# Shaping a nanobody against Imm1

The starting design is a nanobody (VHH) that sits across several strands and adjoining loops of Imm1, an immunity protein from Actinomycetes. Nothing here was measured: all structures and outcomes are computed predictions.

Imm1 sequence: MSREPVLRATSESGDVILDPSEDALFMMFEDLEAGDSTYLIVESLTDATGQTYAQSARNDDGTYIVEYRDGRPDRHFGADAQDMRTAHSLIAGWACEIPGWREDVTWRPVSF

Starting nanobody: EVQLVESGGGLVQAGGSLRLSCVASGITRNLYYMAWYRQPPGNERDWVATIHFANIEYADSVKGRFTVSRDNAKNTLYLQMNSLEPEDTATYYCWDDYADIWGQGTLVTVSS

Co-folded model of the target and the binder:
């Protein structure tokens, strides 16, 4: 493992975590659930373009929007997760490269 | 229930600056995806800028002159407009993706 960080997780509340564990990401999701933060973002630091990241926010109805960008603005996808644990599983799967996160929900393209 | 109210419009000389505000009410915490549009007199509504989580995109015609910012504690989206030109004359609207609603607009008139 490189000693240089490869991921940076940030929240709207100002928290910054380098190379977050699954548990660290879960705690950030708990902040969203409690209303202490509005969103979180996990960025790949090995992509100098800044175009590789995943992010989530809690909707008022208790569902979560989960999005990821796969290296280019035209490769941006979103899904609704039914609850915090599903949203966490998707973000942690993306961040920690755990197989299955792409297949666990139906991703839809997001245009800007 | 959910409402967006724009303010800050007015008459300004070319080269001047204005700051528009869009205050959201009835939304508890989902200001992660919002946009500014404008409708010049007698013309169609044109996209100006989008804020999506931490990502901000601008129309080419306003890049470098306009800046979007957000204050989630006040449920407010801002548009700072600098170096205004007569072609910036329009009614400016904010839009929220979660509720799919528009504000009523605020008129900006830029004189020679």
């Amino acid at each position: 493992m490189s000693r240089e960080p490869v991921l940076r997780a940030t929240s709207e509340s100002g928290d910054v975590i380098l190379d977050p564990s699954e548990d660290a990401l879960f705690m950030m999701f708990e902040d969203l659930e409690a209303g202490d933060s509005t969103y979180l973002i996990v960025e790949s630091l090995t992509d100098a373009t800044g175009q590789t990241y995943a992010q989530s926010a809690r909707n008022d109805d208790g569902t979560y929007i989960v999005e990821y960008r796969d290296g280019r603005p035209d490769r941006h996808f979103g899904a609704d997760a039914q609850d915090m644990r599903t949203a966490h599983s998707l973000i942690a799967g993306w961040a920690c490269e755990i197989p299955g996160w792409r297949e666990d929900v139906t991703w839809r393209p997001v245009s800007f | 229930e959910v409402q967006l109210v724009e303010s800050g419009g007015g008459l300004v000389q070319a080269g001047g600056s204005l700051r528009l505000s869009c205050v959201a009410s009835g939304i508890t915490r989902n200001l992660y995806y919002m946009a500014w549009y404008r409708q010049p007199p007698g013309n169609e509504r044109d996209w100006v800028a989008t804020i999506h989580f931490a990502n901000i995109e601008y129309a080419d015609s306003v890049k470098g002159r306009f800046t979007v910012s957000r204050d989630n504690a006040k449920n407010t989206l801002y548009l700072q407009m600098n170096s205004l030109e007569p072609e910036d004359t329009a009614t400016y609207y904010c839009w929220d993706d979660y509720a799919d609603i528009w504000g009523q607009g605020t008129l900006v008139t830029v004189s020679s």

Numbering is sequential along each chain, and residues belong to the binder unless marked as the target's. In the CDR1 loop, Arg29 lies against the like-charged target Arg58, Asn30 meets target Asn59, and Tyr32 covers target Ala57 and Ile65. In CDR2, His52 hydrogen-bonds to target Glu67 and touches target Phe112, while Phe53 rests on target Tyr39, Gln55, Ser56 and Ala57. Framework Asn72 hydrogen-bonds to target Thr38, and Tyr98 of CDR3 reaches target Asn59.

## CDR1 and the target's strands

Tyr32 covers target Ala57 and Ile65, while Tyr33 grazes target Ser111. Does p.Tyr32Leu/p.Tyr33Phe make a better binder? Yes, the prediction says it does, and both replacements are carried forward. Leu32 fits against target Tyr39 and Ala57, and Phe33 against target Phe112. Phe53 gains target Ile65 and Glu67, and Tyr98 moves from target Asn59 to Ile65. Better nonpolar packing probably helps, though neither replacement can be credited alone.

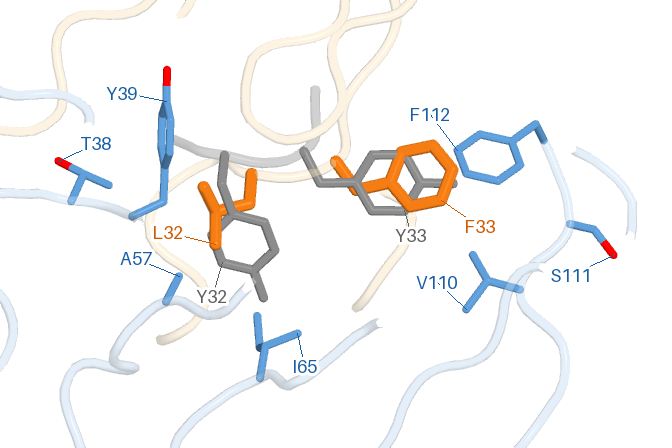
Replacements p.Tyr32Leu/p.Tyr33Phe, with old side chains gray, new ones orange, and target residues including Tyr39, Ala57 and Phe112 blue. Throughout, dashed lines are the polar contacts of just the one model drawn; the discussion ignores those that don't recur across predictions.

Arg29 now touches target Asn59 and Ile65 and forms a salt bridge with target Asp80; Leu32 meets target Tyr39 and Ala57. Which way does affinity move with p.Arg29Lys/p.Leu32Asn? Downward, as modelled. Lys29 makes a backbone hydrogen bond with target Asp60, and Asn32 bonds to the backbone of target Thr38. These bonds apparently do not repay the lost salt bridge and packing.

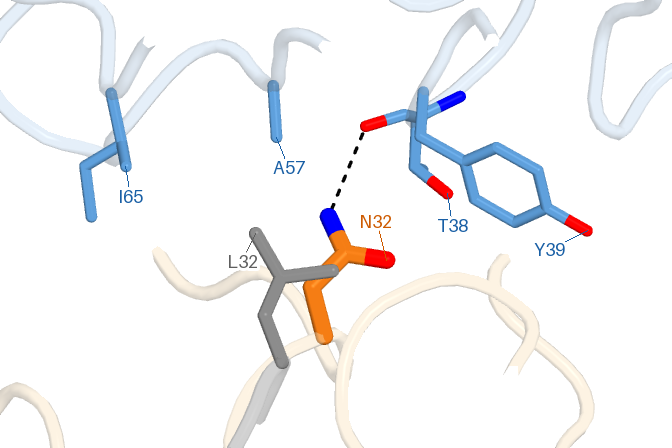
Replacement p.Leu32Asn with target Thr38, Tyr39, Ala57 and Ile65.

## Around target Glu67 and the flanking loops

Neither Ile56 in CDR2 nor Asp97 in CDR3 keeps contact with Imm1. Could p.Ile56Lys/p.Asp97Glu give a tighter hold? No, a looser hold is predicted. Glu97 brushes target Ser111, and Tyr98 leaves target Ile65, although Phe33 and Asn72 gain contacts. These mixed changes offer no clear explanation.

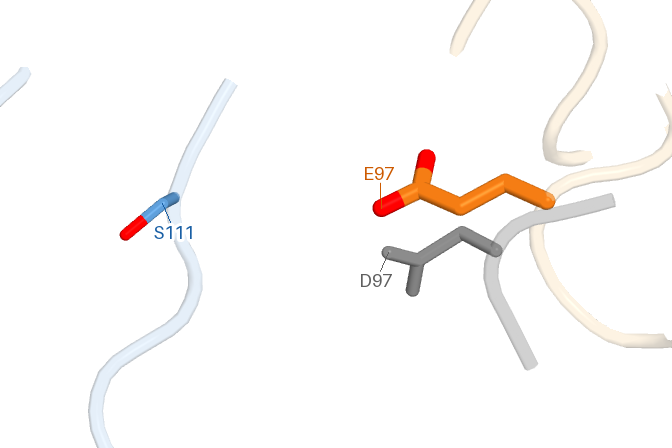
Replacement p.Asp97Glu with target Ser111.

Arg29 pairs with target Asp80, and His52 bonds to target Glu67 while leaning on target Phe112. How would binding shift with p.Arg29His/p.His52Glu? It is predicted to weaken greatly, and no reliable pose emerges. Glutamate beside target Glu67 may be repelled, and a mostly neutral histidine is a poor substitute in a salt bridge.

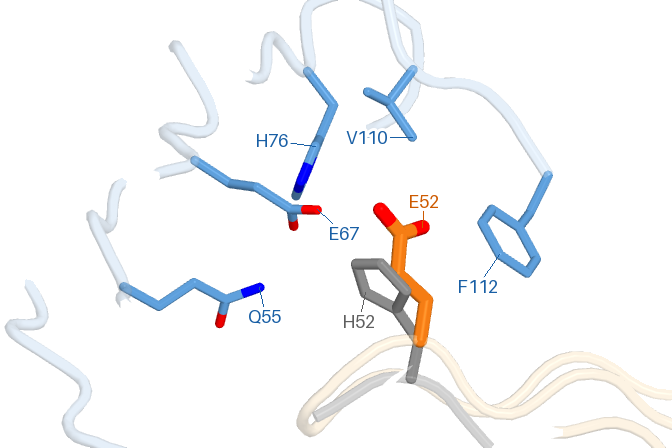
Replacement p.His52Glu with target Glu67, His76 and Phe112.

Ile27 in CDR1 skims target Asp60, while Tyr98 lies on target Ile65 and hydrogen-bonds to target Glu67. Would swapping the best design so far for the p.Ile27Tyr/p.Tyr98His variant improve it? No, the prediction is a setback. The pose shifts, and neither new residue holds a contact. Histidine may be too short to bridge the tyrosine's partners.

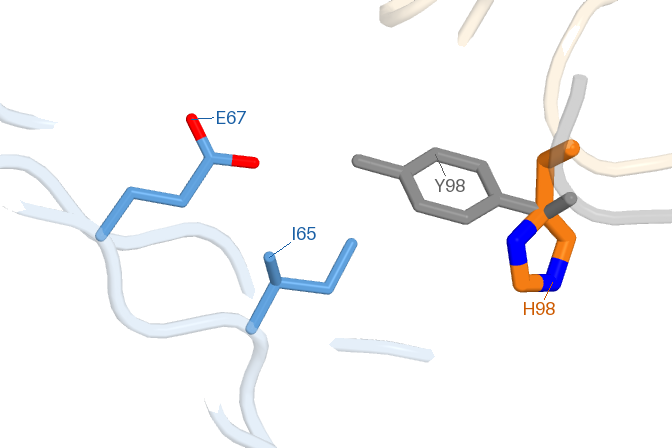
Replacement p.Tyr98His with target Ile65 and Glu67.

## The surface from target Tyr39 to Phe112

Thr28 in CDR1 grazes target Asp60, whereas Phe53 spreads over target Tyr39, Gln55, Ser56, Ala57, Ile65 and Glu67. Does p.Thr28Pro/p.Phe53Gly make a better binder? No, a far worse one is predicted, with no dependable placement. Removing the ring probably leaves a gap, and proline may also constrain CDR1.

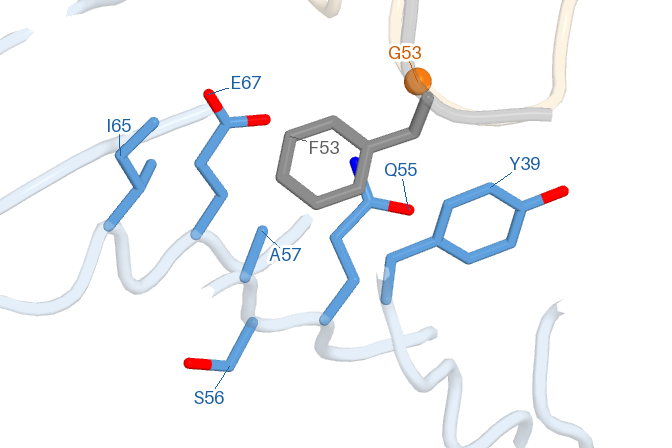
Replacement p.Phe53Gly, laid onto the earlier design's pose, with target Tyr39, Gln55, Ser56 and Ala57.

Thr28 only skims target Asp60, but Leu32 nestles against target Tyr39 and Ala57. Which way does affinity move with p.Thr28Ile/p.Leu32Pro? Steeply downward in the prediction, which leaves the pose uncertain. Proline could both remove leucine's packing and distort the loop.

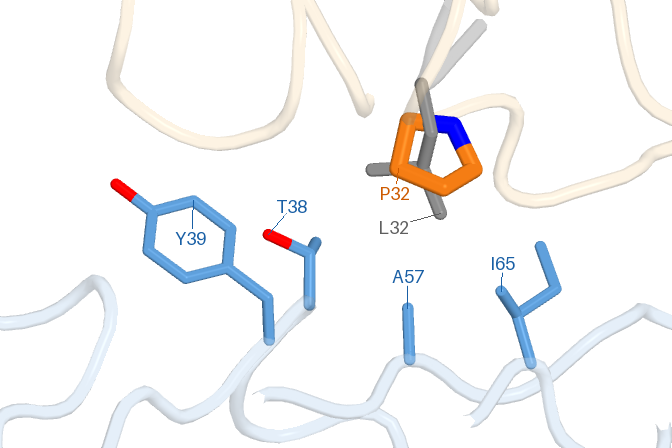
Replacement p.Leu32Pro with target Tyr39 and Ala57.

Phe33 meets target Phe112, and Tyr98 spans target Ile65 and Glu67. Could p.Phe33Leu/p.Tyr98Met tighten the hold? No, the computed hold is looser. Leu33 hardly reaches target Phe112, Met98 finds no lasting partner, and Phe53 loses target Ile65. Rings seem to suit these positions, and methionine lacks tyrosine's hydrogen-bonding hydroxyl.

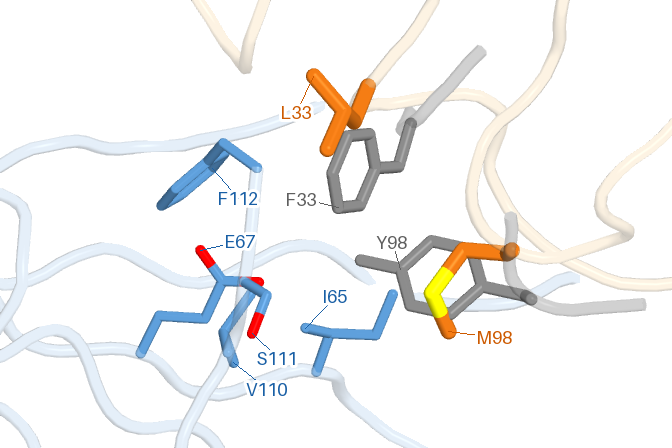
Replacements p.Phe33Leu/p.Tyr98Met with target Ile65, Glu67 and Phe112.

Arg29 and His52 engage the target's acidic Asp80 and Glu67, respectively. How would binding shift with p.Arg29Tyr/p.His52Leu? It is expected to weaken. The binder adopts a different pose, with Tyr29 making a backbone hydrogen bond to target Tyr53 and Leu52 touching target Thr38. The lost polar pairings may have helped set its orientation.

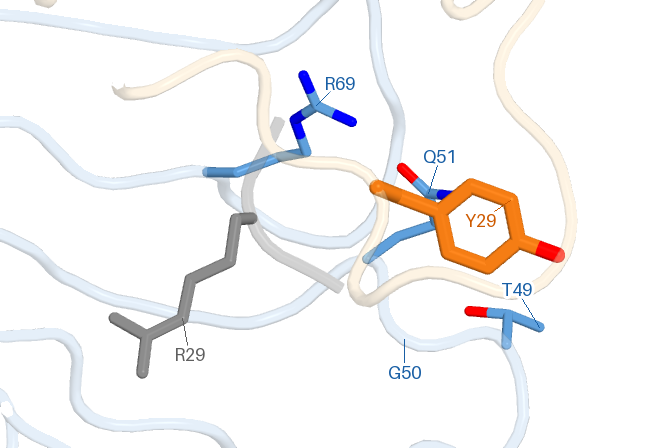
Replacement p.Arg29Tyr, with the old binder laid onto the new pose, near target Thr49, Gly50, Gln51 and Arg69.

Leu32 and Phe53 both press against target Tyr39 and Ala57. Would the p.Leu32Tyr/p.Phe53Asn variant improve on the best design so far? No, it is a large predicted setback, without a trustworthy pose. The starting design accommodates Tyr32, so suspicion falls mainly on losing the Phe53 ring.

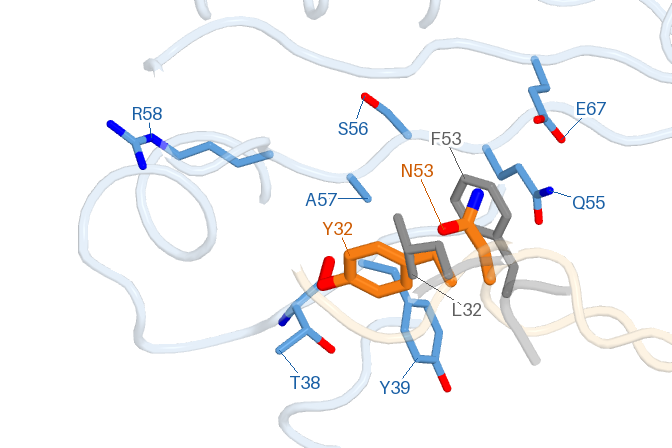
Replacements p.Leu32Tyr/p.Phe53Asn with target Tyr39, Gln55 and Ala57.

Phe53 covers target Tyr39 and the strand from target Gln55 to Ala57. Does p.Phe53Ser alone make a better binder? No, the modelled binder is far worse and cannot be placed with confidence. This variant isolates position 53: a small polar side chain apparently cannot replace the broad ring, consistent with the glycine and asparagine variants.

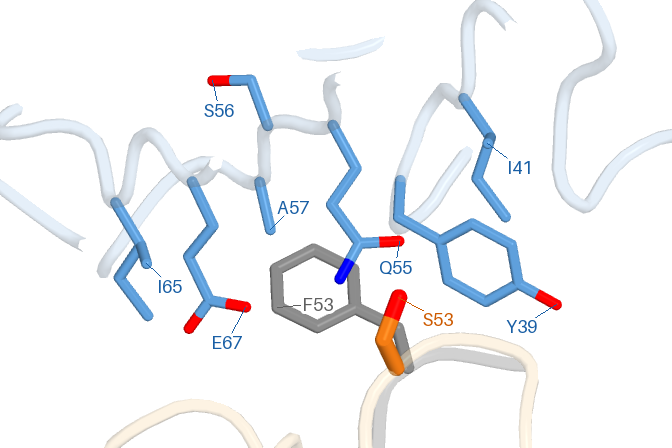
Replacement p.Phe53Ser, laid onto the earlier design's pose, with target Tyr39, Ile41, Gln55 and Ala57.

Thr28 brushes target Asp60, and His52 contacts target Glu67 and Phe112. Where does affinity go with p.Thr28Ser/p.His52Tyr? Downward, by prediction. Both new residues keep those contacts, including the hydrogen bond to target Glu67, and Asn72 gains a bond to target Glu12. However, Phe53 loses target Glu67, perhaps because the larger Tyr52 crowds it.

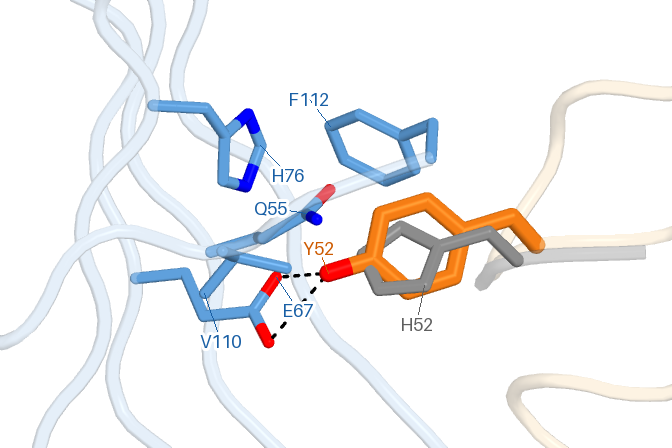
Replacement p.His52Tyr with target Glu67, His76 and Phe112.

Leu32 sits on target Tyr39 and Ala57, and Tyr98 engages target Ile65 and Glu67. Could p.Leu32Asp/p.Tyr98Trp give a tighter hold? No, a much looser one is predicted, and the pose is unresolved. Burying aspartate on a nonpolar patch is probably costly, and tryptophan may fit poorly in tyrosine's place.

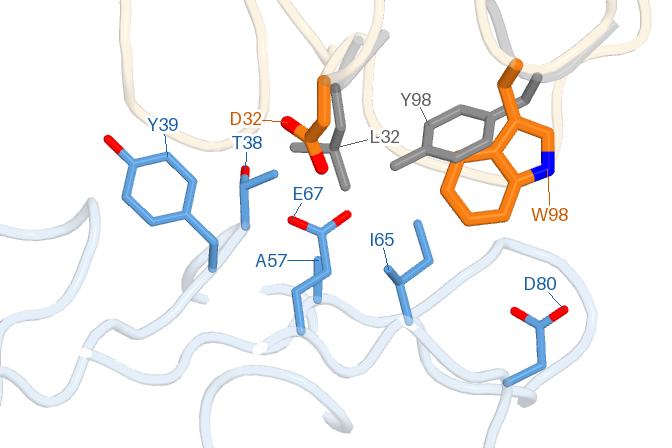
Replacements p.Leu32Asp/p.Tyr98Trp, laid onto the earlier design's pose, with target Tyr39, Ala57, Ile65 and Glu67.

Arg29 pairs with target Asp80, while Leu32 touches target Tyr39 and Ala57. How would binding shift with p.Arg29Tyr/p.Leu32Asp? Computed binding weakens sharply, again without a reliable pose. Both Asp32 variants fare badly, suggesting that this charge is unwelcome, although neither tests it alone.

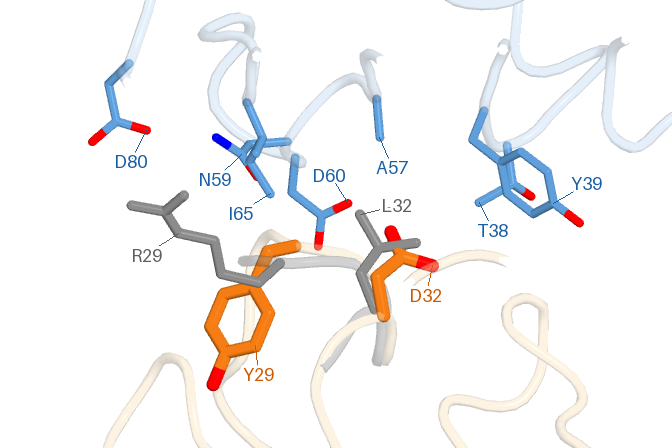
Replacements p.Arg29Tyr/p.Leu32Asp, laid onto the earlier design's pose, with target Tyr39, Ala57 and Asp80.

## The target's C-terminal tail and the interface rim

Asn55 in CDR2 hydrogen-bonds to target Tyr53, and Asp97 has no steady partner. Would moving to the p.Asn55Arg/p.Asp97Tyr variant improve the design? Yes, an improvement is predicted, and it becomes the best design so far. Tyr97 lies against target Val110 and bonds to the backbone of target Ser111, while Arg55 only grazes target Gly50 and Tyr53. The added grip on the tail may outweigh Phe53 losing target Glu67, but either replacement could contribute.

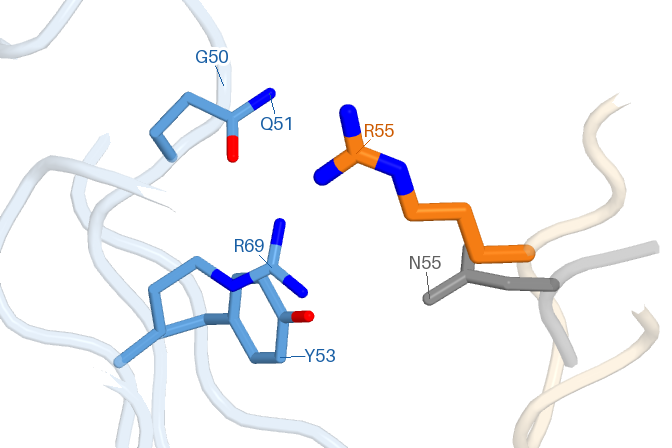
Replacement p.Asn55Arg with target Gly50, Gln51, Tyr53 and Arg69.

Phe33 now rests on target Val110 and Phe112. Does p.Phe33Ser make a better binder? No, a worse one, as modelled. Ser33 loses touch with the target, and among other rearrangements Arg29 trades its salt bridge for a hydrogen bond to target Asn59. Serine is probably too small and polar for these hydrophobic tail residues.

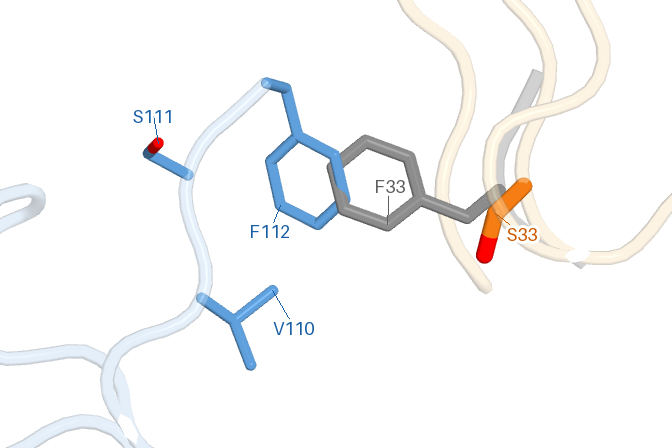
Replacement p.Phe33Ser with target Val110, Ser111 and Phe112.

Asp100 in CDR3 makes no lasting contact with Imm1. Which way does affinity move with p.Asp100Lys? Upward in the prediction, so this replacement is kept too. Lys100 also lacks a partner, while Tyr97 moves from target Val110 and Ser111 to Phe112. The contacts do not clearly explain the gain; longer-range attraction to the acidic target is one possibility.

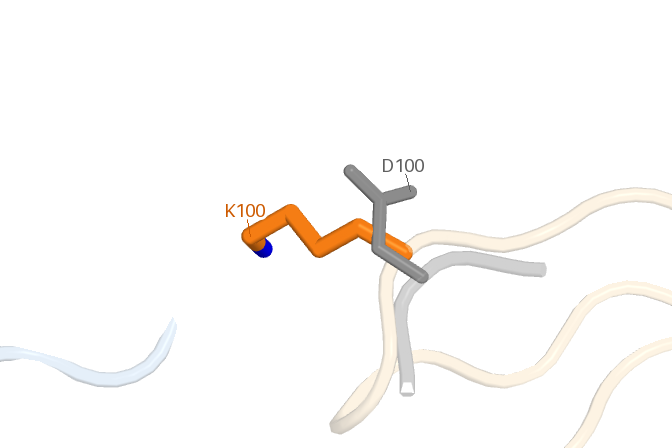
Replacement p.Asp100Lys, with no target residue close enough to draw.

Asn30 now leans on target Thr38. Could p.Asn30Asp tighten the hold? No, the predicted hold stays similar, and the replacement is not kept. Asp30 retains the contact and adds a hydrogen bond to target Thr38, while Thr28 and Arg29 gain bonds to target Asp60 and Asn59. The cost of drawing a charged group out of water may offset these gains.

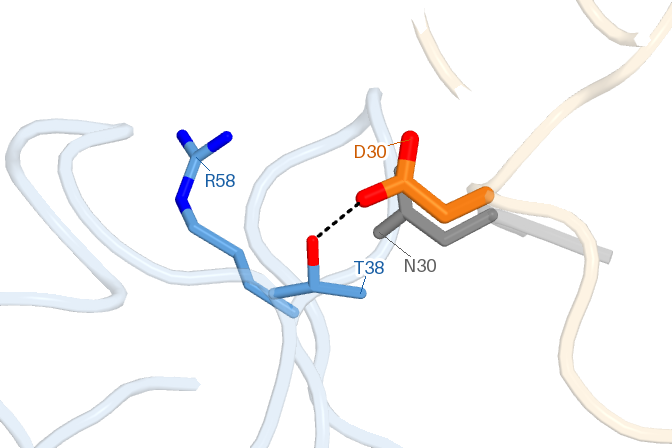
Replacement p.Asn30Asp with target Thr38 and Arg58.

## The whole interface

The best design overall carries p.Tyr32Leu/p.Tyr33Phe/p.Asn55Arg/p.Asp97Tyr/p.Asp100Lys. It is predicted to bind far better than the start, with a confidently modelled interface.

Its sequence: EVQLVESGGGLVQAGGSLRLSCVASGITRNLLFMAWYRQPPGNERDWVATIHFARIEYADSVKGRFTVSRDNAKNTLYLQMNSLEPEDTATYYCWDYYAKIWGQGTLVTVSS

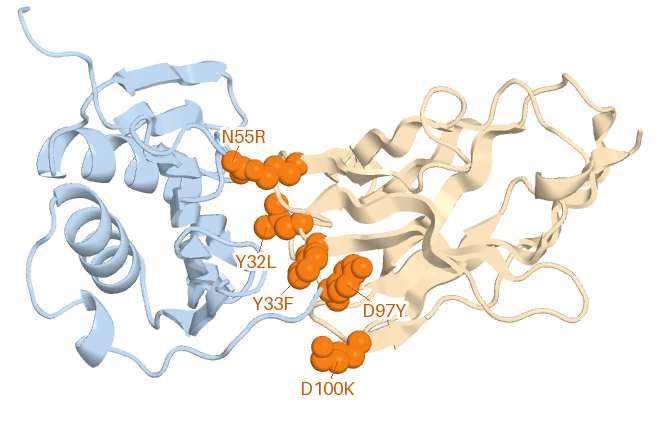
The final complex, with the target pale blue, the binder pale orange, and side chains that differ from the start as orange spheres.

Against Imm1, the predictions favor a hydrophobic core with a few well-placed hydrogen bonds. The clearest evidence supports phenylalanine at binder position 53, over target Tyr39 and Gln55 to Ala57, and at position 33, against target Val110 and Phe112. Paired replacements also point to nonpolar Leu32 beside target Tyr39, compact His52 bonding to target Glu67, and Tyr98 bridging target Ile65 and Glu67. At the rim, the predictions favor Arg55 near target Gly50 and Tyr53 together with Tyr97 on the target's tail, and lysine over aspartate at position 100.

They disfavor small or polar substitutes for the two phenylalanines, as well as variants carrying aspartate, asparagine or proline at 32, or glutamate, leucine or tyrosine at 52. Extra hydrogen bonds alone do not ensure stronger predicted binding, especially when they come at the expense of packing.